# Mutating a nanobody against a Sulfolobaceae clan AA aspartic protease

Target, a clan AA aspartic protease from Sulfolobaceae (possibly a single domain): MNLDLEVEGVTVKFKIDSGFDGECLVSYDIFRSLPGEELEGPPVRLSDGNMYATMMKMVKIKFLGKEIYAICIANSFINKNLIGEKLLERLQIILDYKNLQVKDP

Starting nanobody (VHH): QVQLVESGGGSVQAGGSLRLSCAASGSIDNINWVGWFRQAPGKEREGVAALDTVEGRAYYANSVKGRFTVSLDNAKNTVYLQMNSLKPEDTALYYCAADTADGTYSGSYVWFAYWGQGTQVTVSA

Predicted structure:
Amino acid sequence: MNLDLEVEGVTVKFKIDSGFDGECLVSYDIFRSLPGEELEGPPVRLSDGNMYATMMKMVKIKFLGKEIYAICIANSFINKNLIGEKLLERLQIILDYKNLQVKDP
Amino acid sequence: QVQLVESGGGSVQAGGSLRLSCAASGSIDNINWVGWFRQAPGKEREGVAALDTVEGRAYYANSVKGRFTVSLDNAKNTVYLQMNSLKPEDTALYYCAADTADGTYSGSYVWFAYWGQGTQVTVSA
Repeated sequence: MNLDLEVEGVTVKFKIDSGFDGECLVSYDIFRSLPGEELEGPPVRLSDGNMYATMMKMVKIKFLGKEIYAICIANSFINKNLIGEKLLERLQIILDYKNLQVKDP
Repeated sequence: QVQLVESGGGSVQAGGSLRLSCAASGSIDNINWVGWFRQAPGKEREGVAALDTVEGRAYYANSVKGRFTVSLDNAKNTVYLQMNSLKPEDTALYYCAADTADGTYSGSYVWFAYWGQGTQVTVSA
């Protein structure tokens, strides 16, 4: 399942990945184009079982009219754009609570 | 509700030091990450340091690594940013920000939900 999110004004097509234990991962090419200083990021485990070092940026993400600052990570060997289900779930919950009548998370 | 109050900013000559404080109050039991951001005039706000409060691990931008240190005093619910060997390019309005878990999720961020008002740091040559 794919989702388009606006990251620092750039539309990025993400795959929603239930196995991804982070919030936001972007391809290295997209990461390099994002504004803001790069920080050393937390390590991430990929499907091959190995831990990889990451770099990260604290970036603005826009979704359904709401802007938030979040952490996106990258690694030069990963050419994927991934959103964790937890980030999507929380964004949906926040939007539903603002219009709360019947939402049950 | 979480309130964050920064303090400790000021003016200093290059090579000097300052320690910023970010005191947290309110419903703070589930803060997982604290970030330090800065915004210089005419520039976009940028993250310069972050602390994973669960693992106690700090992360730094390359421009501040080795000069800035983040620490946490759990008894005072206060995060510190020790800034040493300050340079004129460190001049900015500094903000602390916190992510807080909604009580159902640990070890991950959604977003930095809470922000302080900022404290000015000015470094003269």

The nanobody begins on target strands carrying M56, M58, Y69 and I71, and on an acidic target loop running from E37 to P42. Target E23 and a helical patch around R90 lie nearby. On the binder, W33 in CDR1, F112 in CDR3 and framework residues F37 and W115 cover the strands, while Y59 in CDR2 and several framework residues meet the loop. Numbering is sequential along each chain and follows no antibody scheme.

Every structure and outcome here is a computer prediction, untested by experiment. Each design mutates the best binder so far, called the working design, and is compared with it.

## Y59→F

Binder Y59 rests against target G41, P42 and M56, and phenylalanine removes only its hydroxyl. Predicted binding is reduced, so the starting sequence stays. The complex cannot be placed with confidence, which leaves no contacts to read, though a polar tip may matter beside this loop.

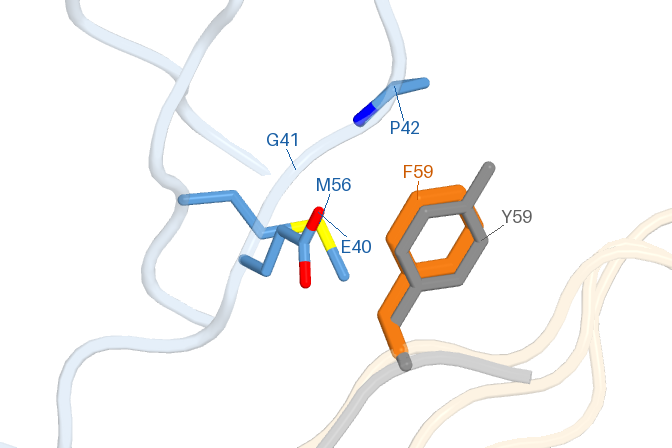
Y59→F near target E40, G41, P42 and M56, with the old side chain gray, the new one orange and target residues blue. In every panel, a dashed line is a polar contact in that particular model; the text counts only contacts that most of the models share.

## Y59→R

The same tyrosine now gives way to a long, positively charged side chain. This design outperforms the start in silico and becomes the working design.

R59 keeps the tyrosine's partners, adds target L39 and E40, and hydrogen-bonds to the E40 backbone. Binder R57 forms a salt bridge with target E40 as binder K65 loses one, and binder R38 loses its bridge to target E37. Arginine probably suits this loop because its stem can pack while its tip donates hydrogen bonds.

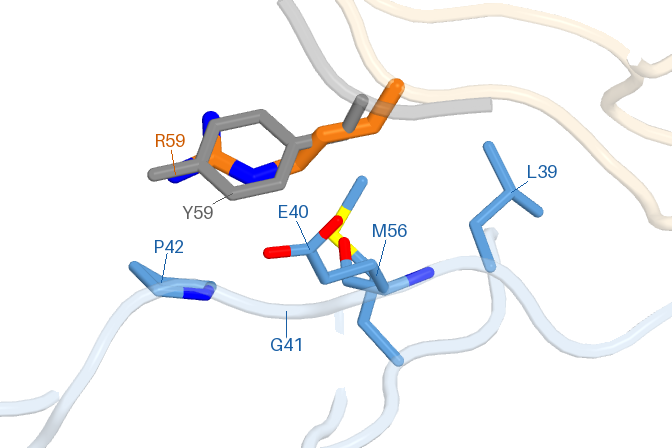
Y59→R beside target L39, E40, G41, P42 and M56.

## W33→K and G107→P

Binder W33 lies against target I71, while G107 in CDR3 has no lasting contact. The pair is predicted to destabilize the complex greatly and is dropped. No reliable arrangement emerges. Lysine may cover isoleucine poorly, or proline may distort CDR3, and this design cannot separate the two.

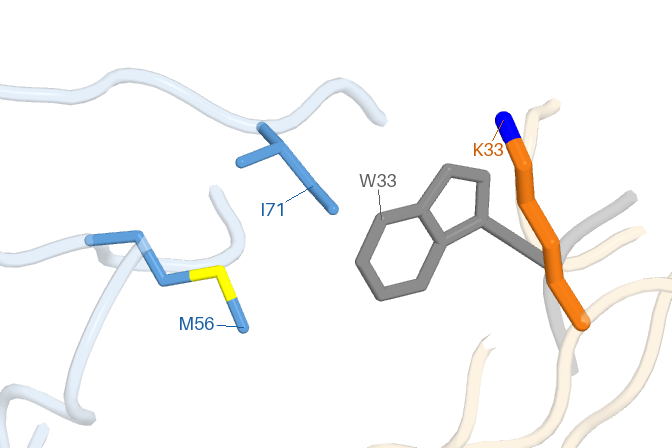
W33→K near target M56 and I71.

## Y105→M

Binder Y105 in CDR3 leans on target R90. Methionine is predicted to be harmless but no real gain, so the working design keeps tyrosine. M105 finds no stable partner, suggesting that the ring's contact contributes little.

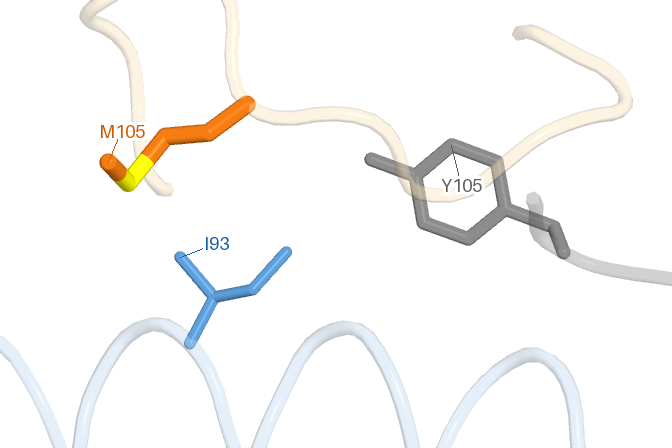
Y105→M near target I93, with the two designs superimposed.

## Y109→A

Binder Y109, also in CDR3, sits against target E23, and alanine cuts it back to a methyl group. The mutation is predicted to be helpful and joins R59 in the working design.

A109 still touches target E23 and now reaches I71, although a few contacts fade, including binder R59 with target M56. The smaller side chain may let CDR3 settle closer to the strand.

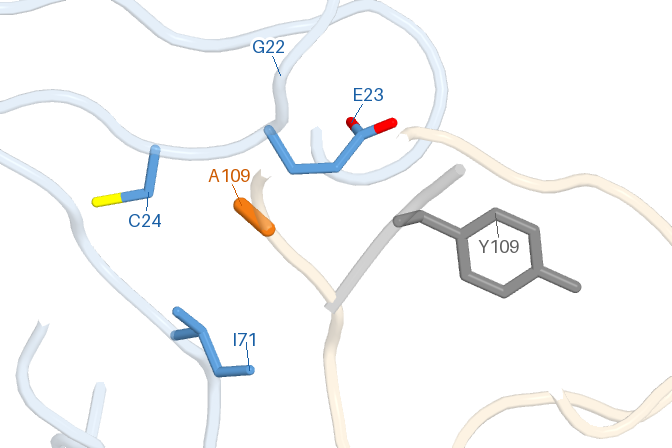
Y109→A among target G22, E23, C24 and I71, with the two designs superimposed.

## G103→L and A113→D

Neither of these CDR3 residues touches the target consistently. The double mutant is inferior by the score and is set aside.

Yet L103 meets target E89, R90 and I93, and D113 forms a salt bridge with R90, while binder A109 leaves target E23. The new contacts may come at the price of a less favorable CDR3 shape.

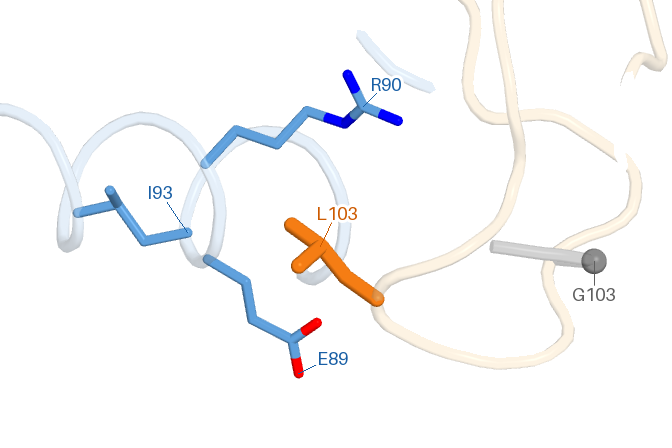
G103→L beside target E89, R90 and I93, with the two designs superimposed.

## T53→V and R59→Y

Binder T53 in CDR2 has no regular partner, while R59 lies along target L39, E40 and P42 and bonds to the E40 backbone. Predicted binding is sharply reduced, and neither mutation is kept.

V53 stays off the target, and Y59 returns to target G41, P42 and M56 without the hydrogen bond. In CDR3, V110 loses its backbone bond to target I71 and W111 leaves target A70, so the disturbance appears to spread beyond CDR2.

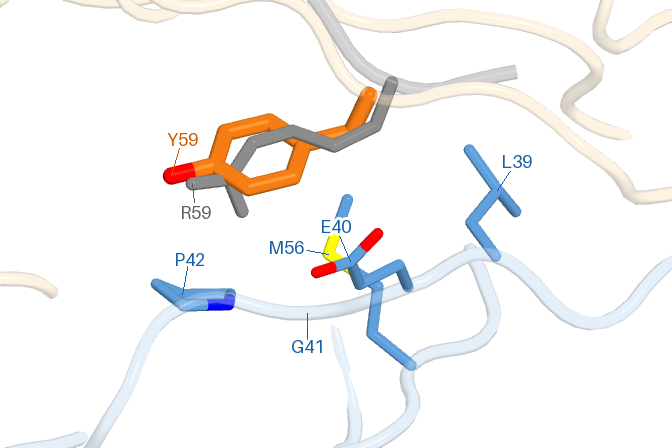
R59→Y beside target L39, E40, G41, P42 and M56.

## A109→K

Binder A109 touches target E23 and I71, and lysine brings a positive charge toward that glutamate. The design underperforms heavily in silico, so alanine stays. Its binding geometry is uncertain, but lack of room could outweigh any attraction between the charges.

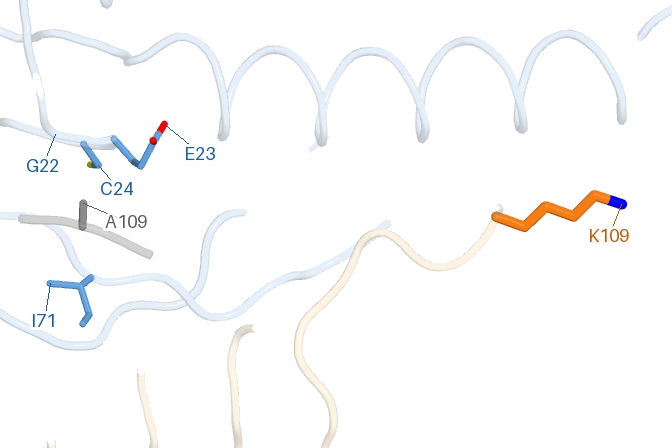
A109→K near target G22, E23, C24 and I71, with the two designs superimposed.

## A113→D

Binder A113, which has no persistent contact, now mutates alone. Aspartate is predicted to be very harmful and is discarded. No dependable model of the complex results, but the charge may unsettle neighboring F112. The loss was milder alongside G103→L, so leucine may have partly compensated.

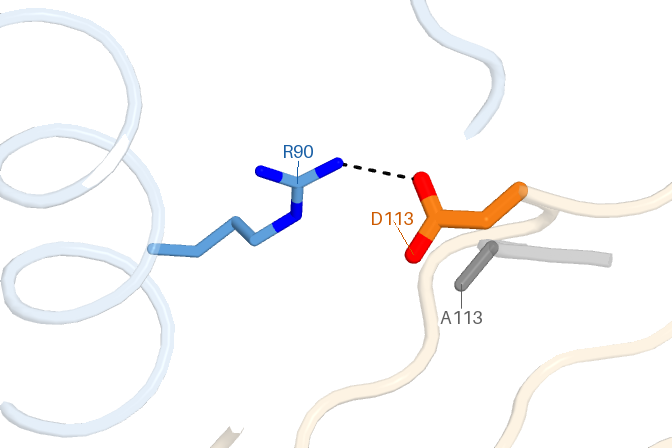
A113→D near target R90.

## R59→Y

This time T53 stays, and only binder R59, with its hold on target L39, E40 and P42, changes. The mutation is predicted to destabilize the complex, so arginine remains.

Y59 again covers target G41, P42 and M56. Binder K65 regains its salt bridge to target E40 and binder N62 adds a backbone bond to target E38, but these apparently cannot replace arginine's contribution. The larger loss with T53→V suggests that valine carried a cost of its own.

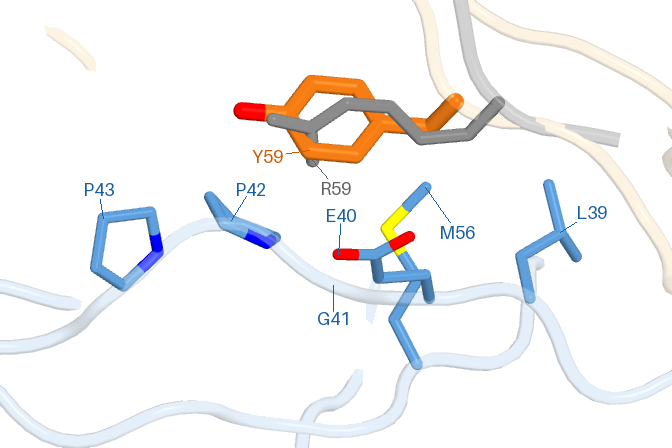
R59→Y along target L39 to P43 and M56.

## S106→G and A109→H

Binder S106 makes no sustained contact, while A109 sits against target E23 and I71. The design is far inferior by the score and goes no further.

Neither new residue holds the target, and the backbone bonds from binder V110 to target I71 and binder F112 to target Y69 both disappear. Histidine's bulk or glycine's flexibility could have loosened CDR3 from the strand.

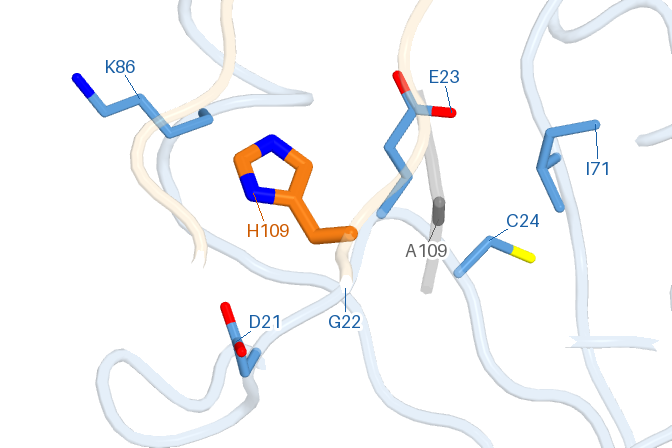
A109→H near target D21 to C24, I71 and K86.

## R57→G and R59→K

Both binder arginines engage target E40, R57 through a salt bridge and R59 through the backbone. Predicted binding drops steeply, and both arginines stay. No trustworthy placement is found. Glycine cannot form the bridge, and lysine lacks arginine's broad hydrogen-bonding tip, so either could be responsible.

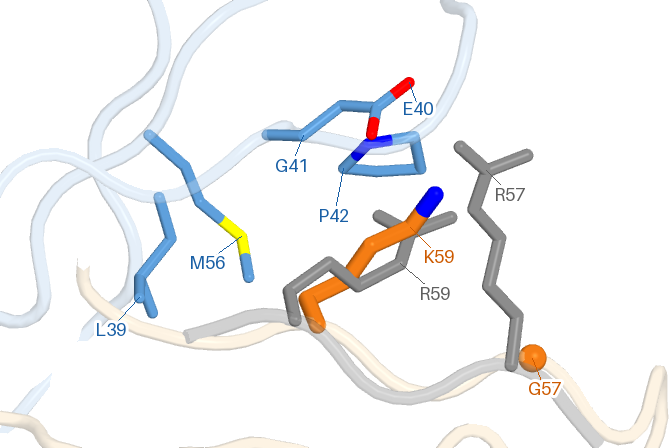
R57→G and R59→K beside target L39 to P42 and M56.

## D52→E and W111→G

Binder D52 in CDR2 has no settled contact, whereas W111 in CDR3 presses on target A70, L87 and R90. The pair is predicted to stabilize the complex greatly, and both mutations enter the working design.

E52 still has no steady partner, and G111 only grazes target E23, I68, Y69 and L87. The nanobody shifts: W33 gains target P42, A109 moves from target E23 to R90, and V110 lets go of target I71. Removing the large ring may allow a better overall fit, even with binder D99 now near the like-charged target E23. Neither mutation is tested alone, so the credit stays with the pair.

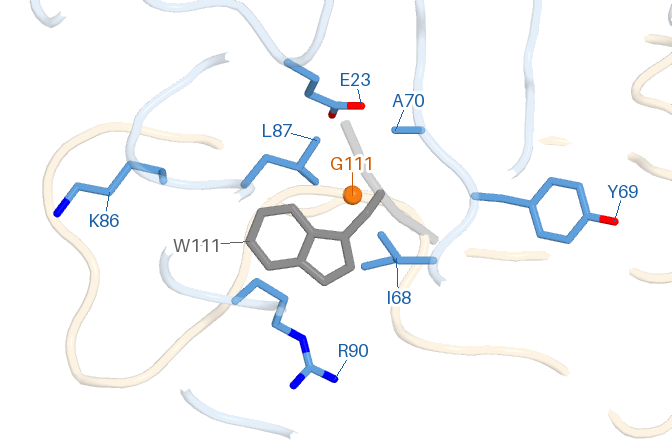
W111→G among target E23, I68, Y69, A70, K86, L87 and R90.

## W33→M

Binder W33 now spans target P42, M56 and I71. Methionine, hydrophobic but slimmer, underperforms by a wide margin in silico and is not retained. The binder's position becomes uncertain. Together with the earlier lysine design, this suggests that the patch needs a broad, rigid ring.

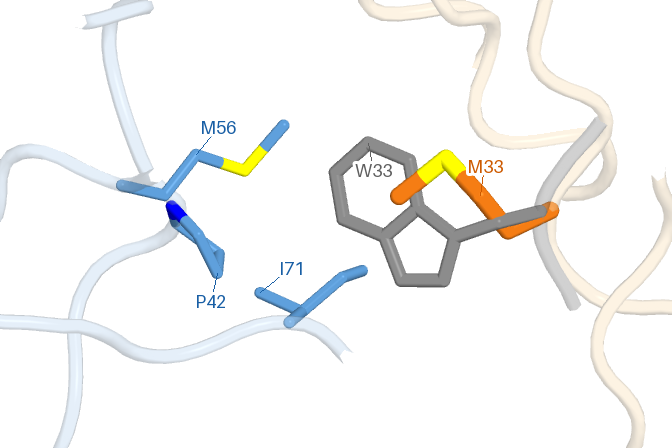
W33→M near target P42, M56 and I71, with the two designs superimposed.

## F112→D

Binder F112 contacts target M58, Y69, A70 and I71, and its backbone bonds to that of Y69. Aspartate is predicted to be severely harmful, so phenylalanine stays. No convincing complex is modelled, plausibly because a small charged group replaces a ring on a largely nonpolar surface.

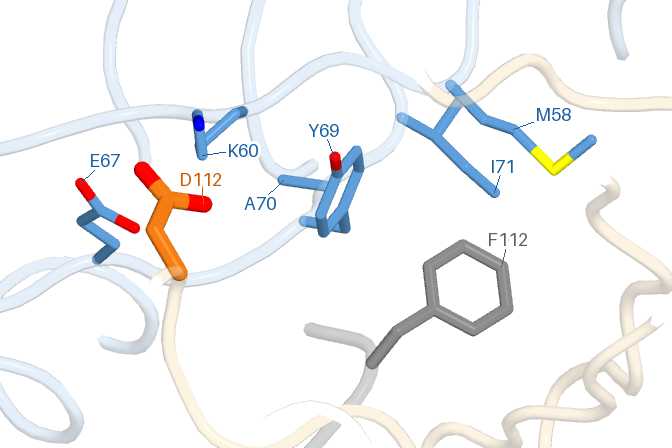
F112→D near target M58, K60, E67, Y69, A70 and I71, with the two designs superimposed.

## A50→L and A109→Y

Binder A50 touches target M58, and A109 touches target R90. With both enlarged, predicted binding is much reduced, and the alanines are kept.

The nanobody shifts, with L50 on target M56 and Y109 lacking a stable partner. Binder W33 loses target M56, and binder R59 loses target L39 and its E40 backbone bond. Added bulk at either position may displace these anchors.

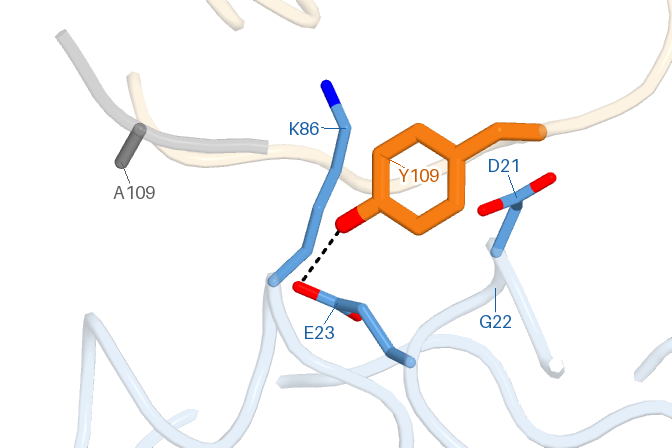
A109→Y near target D21, G22, E23 and K86, with the two designs superimposed.

## G103→R and F112→Y

Binder G103 has no consistent partner, while F112 sits on target M58 and Y69 to I71. This design is greatly inferior by the score and is left behind. Its docking is too uncertain to interpret. The extra hydroxyl may fit the nonpolar patch poorly, but arginine could equally disturb CDR3.

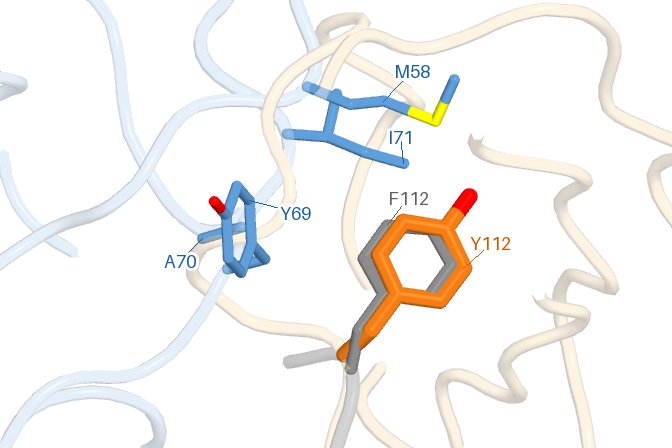
F112→Y near target M58, Y69, A70 and I71, with the two designs superimposed.

## R59→L

Binder R59 now rests on target L39 and hydrogen-bonds to the backbone of E40 and G41. Leucine is predicted to destabilize the complex severely, and arginine stays. No well-defined complex emerges. Like phenylalanine earlier, leucine has no polar tip, supporting the idea that packing alone is insufficient here.

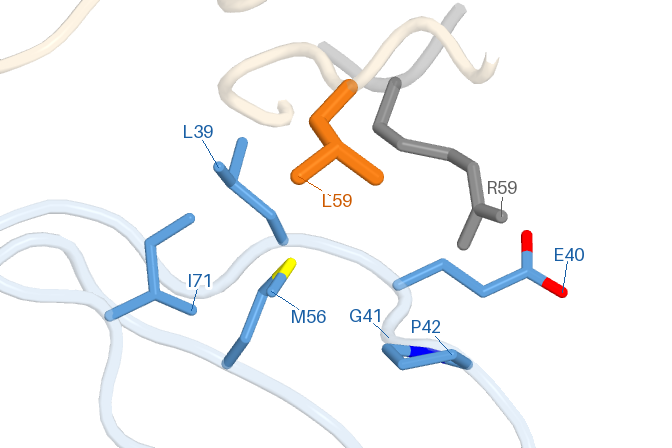
R59→L near target L39 to P42, M56 and I71.

## R57→Y and A109→K

Binder R57 forms a salt bridge with target E40, and A109 lies against target R90. The design underperforms in silico and is not adopted. Neither new residue keeps a regular contact. The lost bridge, or a long positive side chain near target R90, could account for the decline.

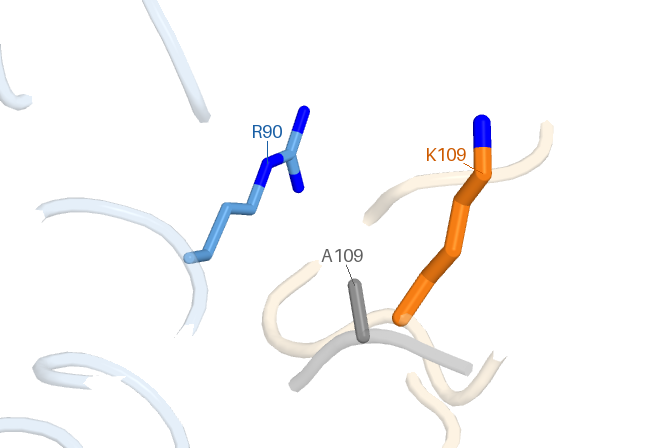
A109→K near target R90.

## The best design

The best design carries D52→E, Y59→R, Y109→A and W111→G: QVQLVESGGGSVQAGGSLRLSCAASGSIDNINWVGWFRQAPGKEREGVAALETVEGRARYANSVKGRFTVSLDNAKNTVYLQMNSLKPEDTALYYCAADTADGTYSGSAVGFAYWGQGTQVTVSA

It is far superior to the start by the score, and its interface is predicted with confidence.

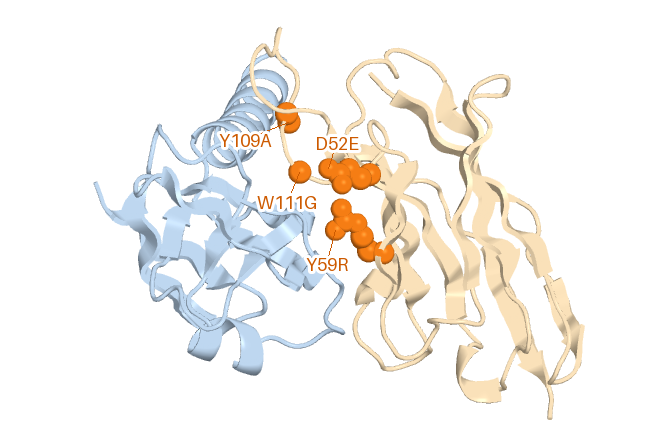
The whole final complex, with the target pale blue, the binder pale orange and side chains that differ from the start as orange spheres.

## What this target wants from a binder

The predictions favor aromatic cover for the target strands. Binder W33 spans target P42, M56 and I71, while F112 covers target M58 and Y69 to I71 and bonds to the Y69 backbone. Framework F37, R45 and W115 also meet target Y69, though they were never varied.

At the acidic loop, the predictions favor arginine at binder position 59, where it combines packing on target L39 with hydrogen bonds to the E40 and G41 backbone. Binder R57 adds a salt bridge to target E40, although its value was never isolated.

In CDR3, small residues are favored at 109 and, with E52 alongside, at 111. Alanine at 50 and threonine at 53 are also best left in place on this evidence. The predictions argue against losing the rings at 33 and 112, a purely hydrophobic residue at 59, bulk at 109 and aspartate at 113. Extra contacts around target R90 are no sure route to better predicted binding, and the fit along the strands and the acidic loop appears to matter more.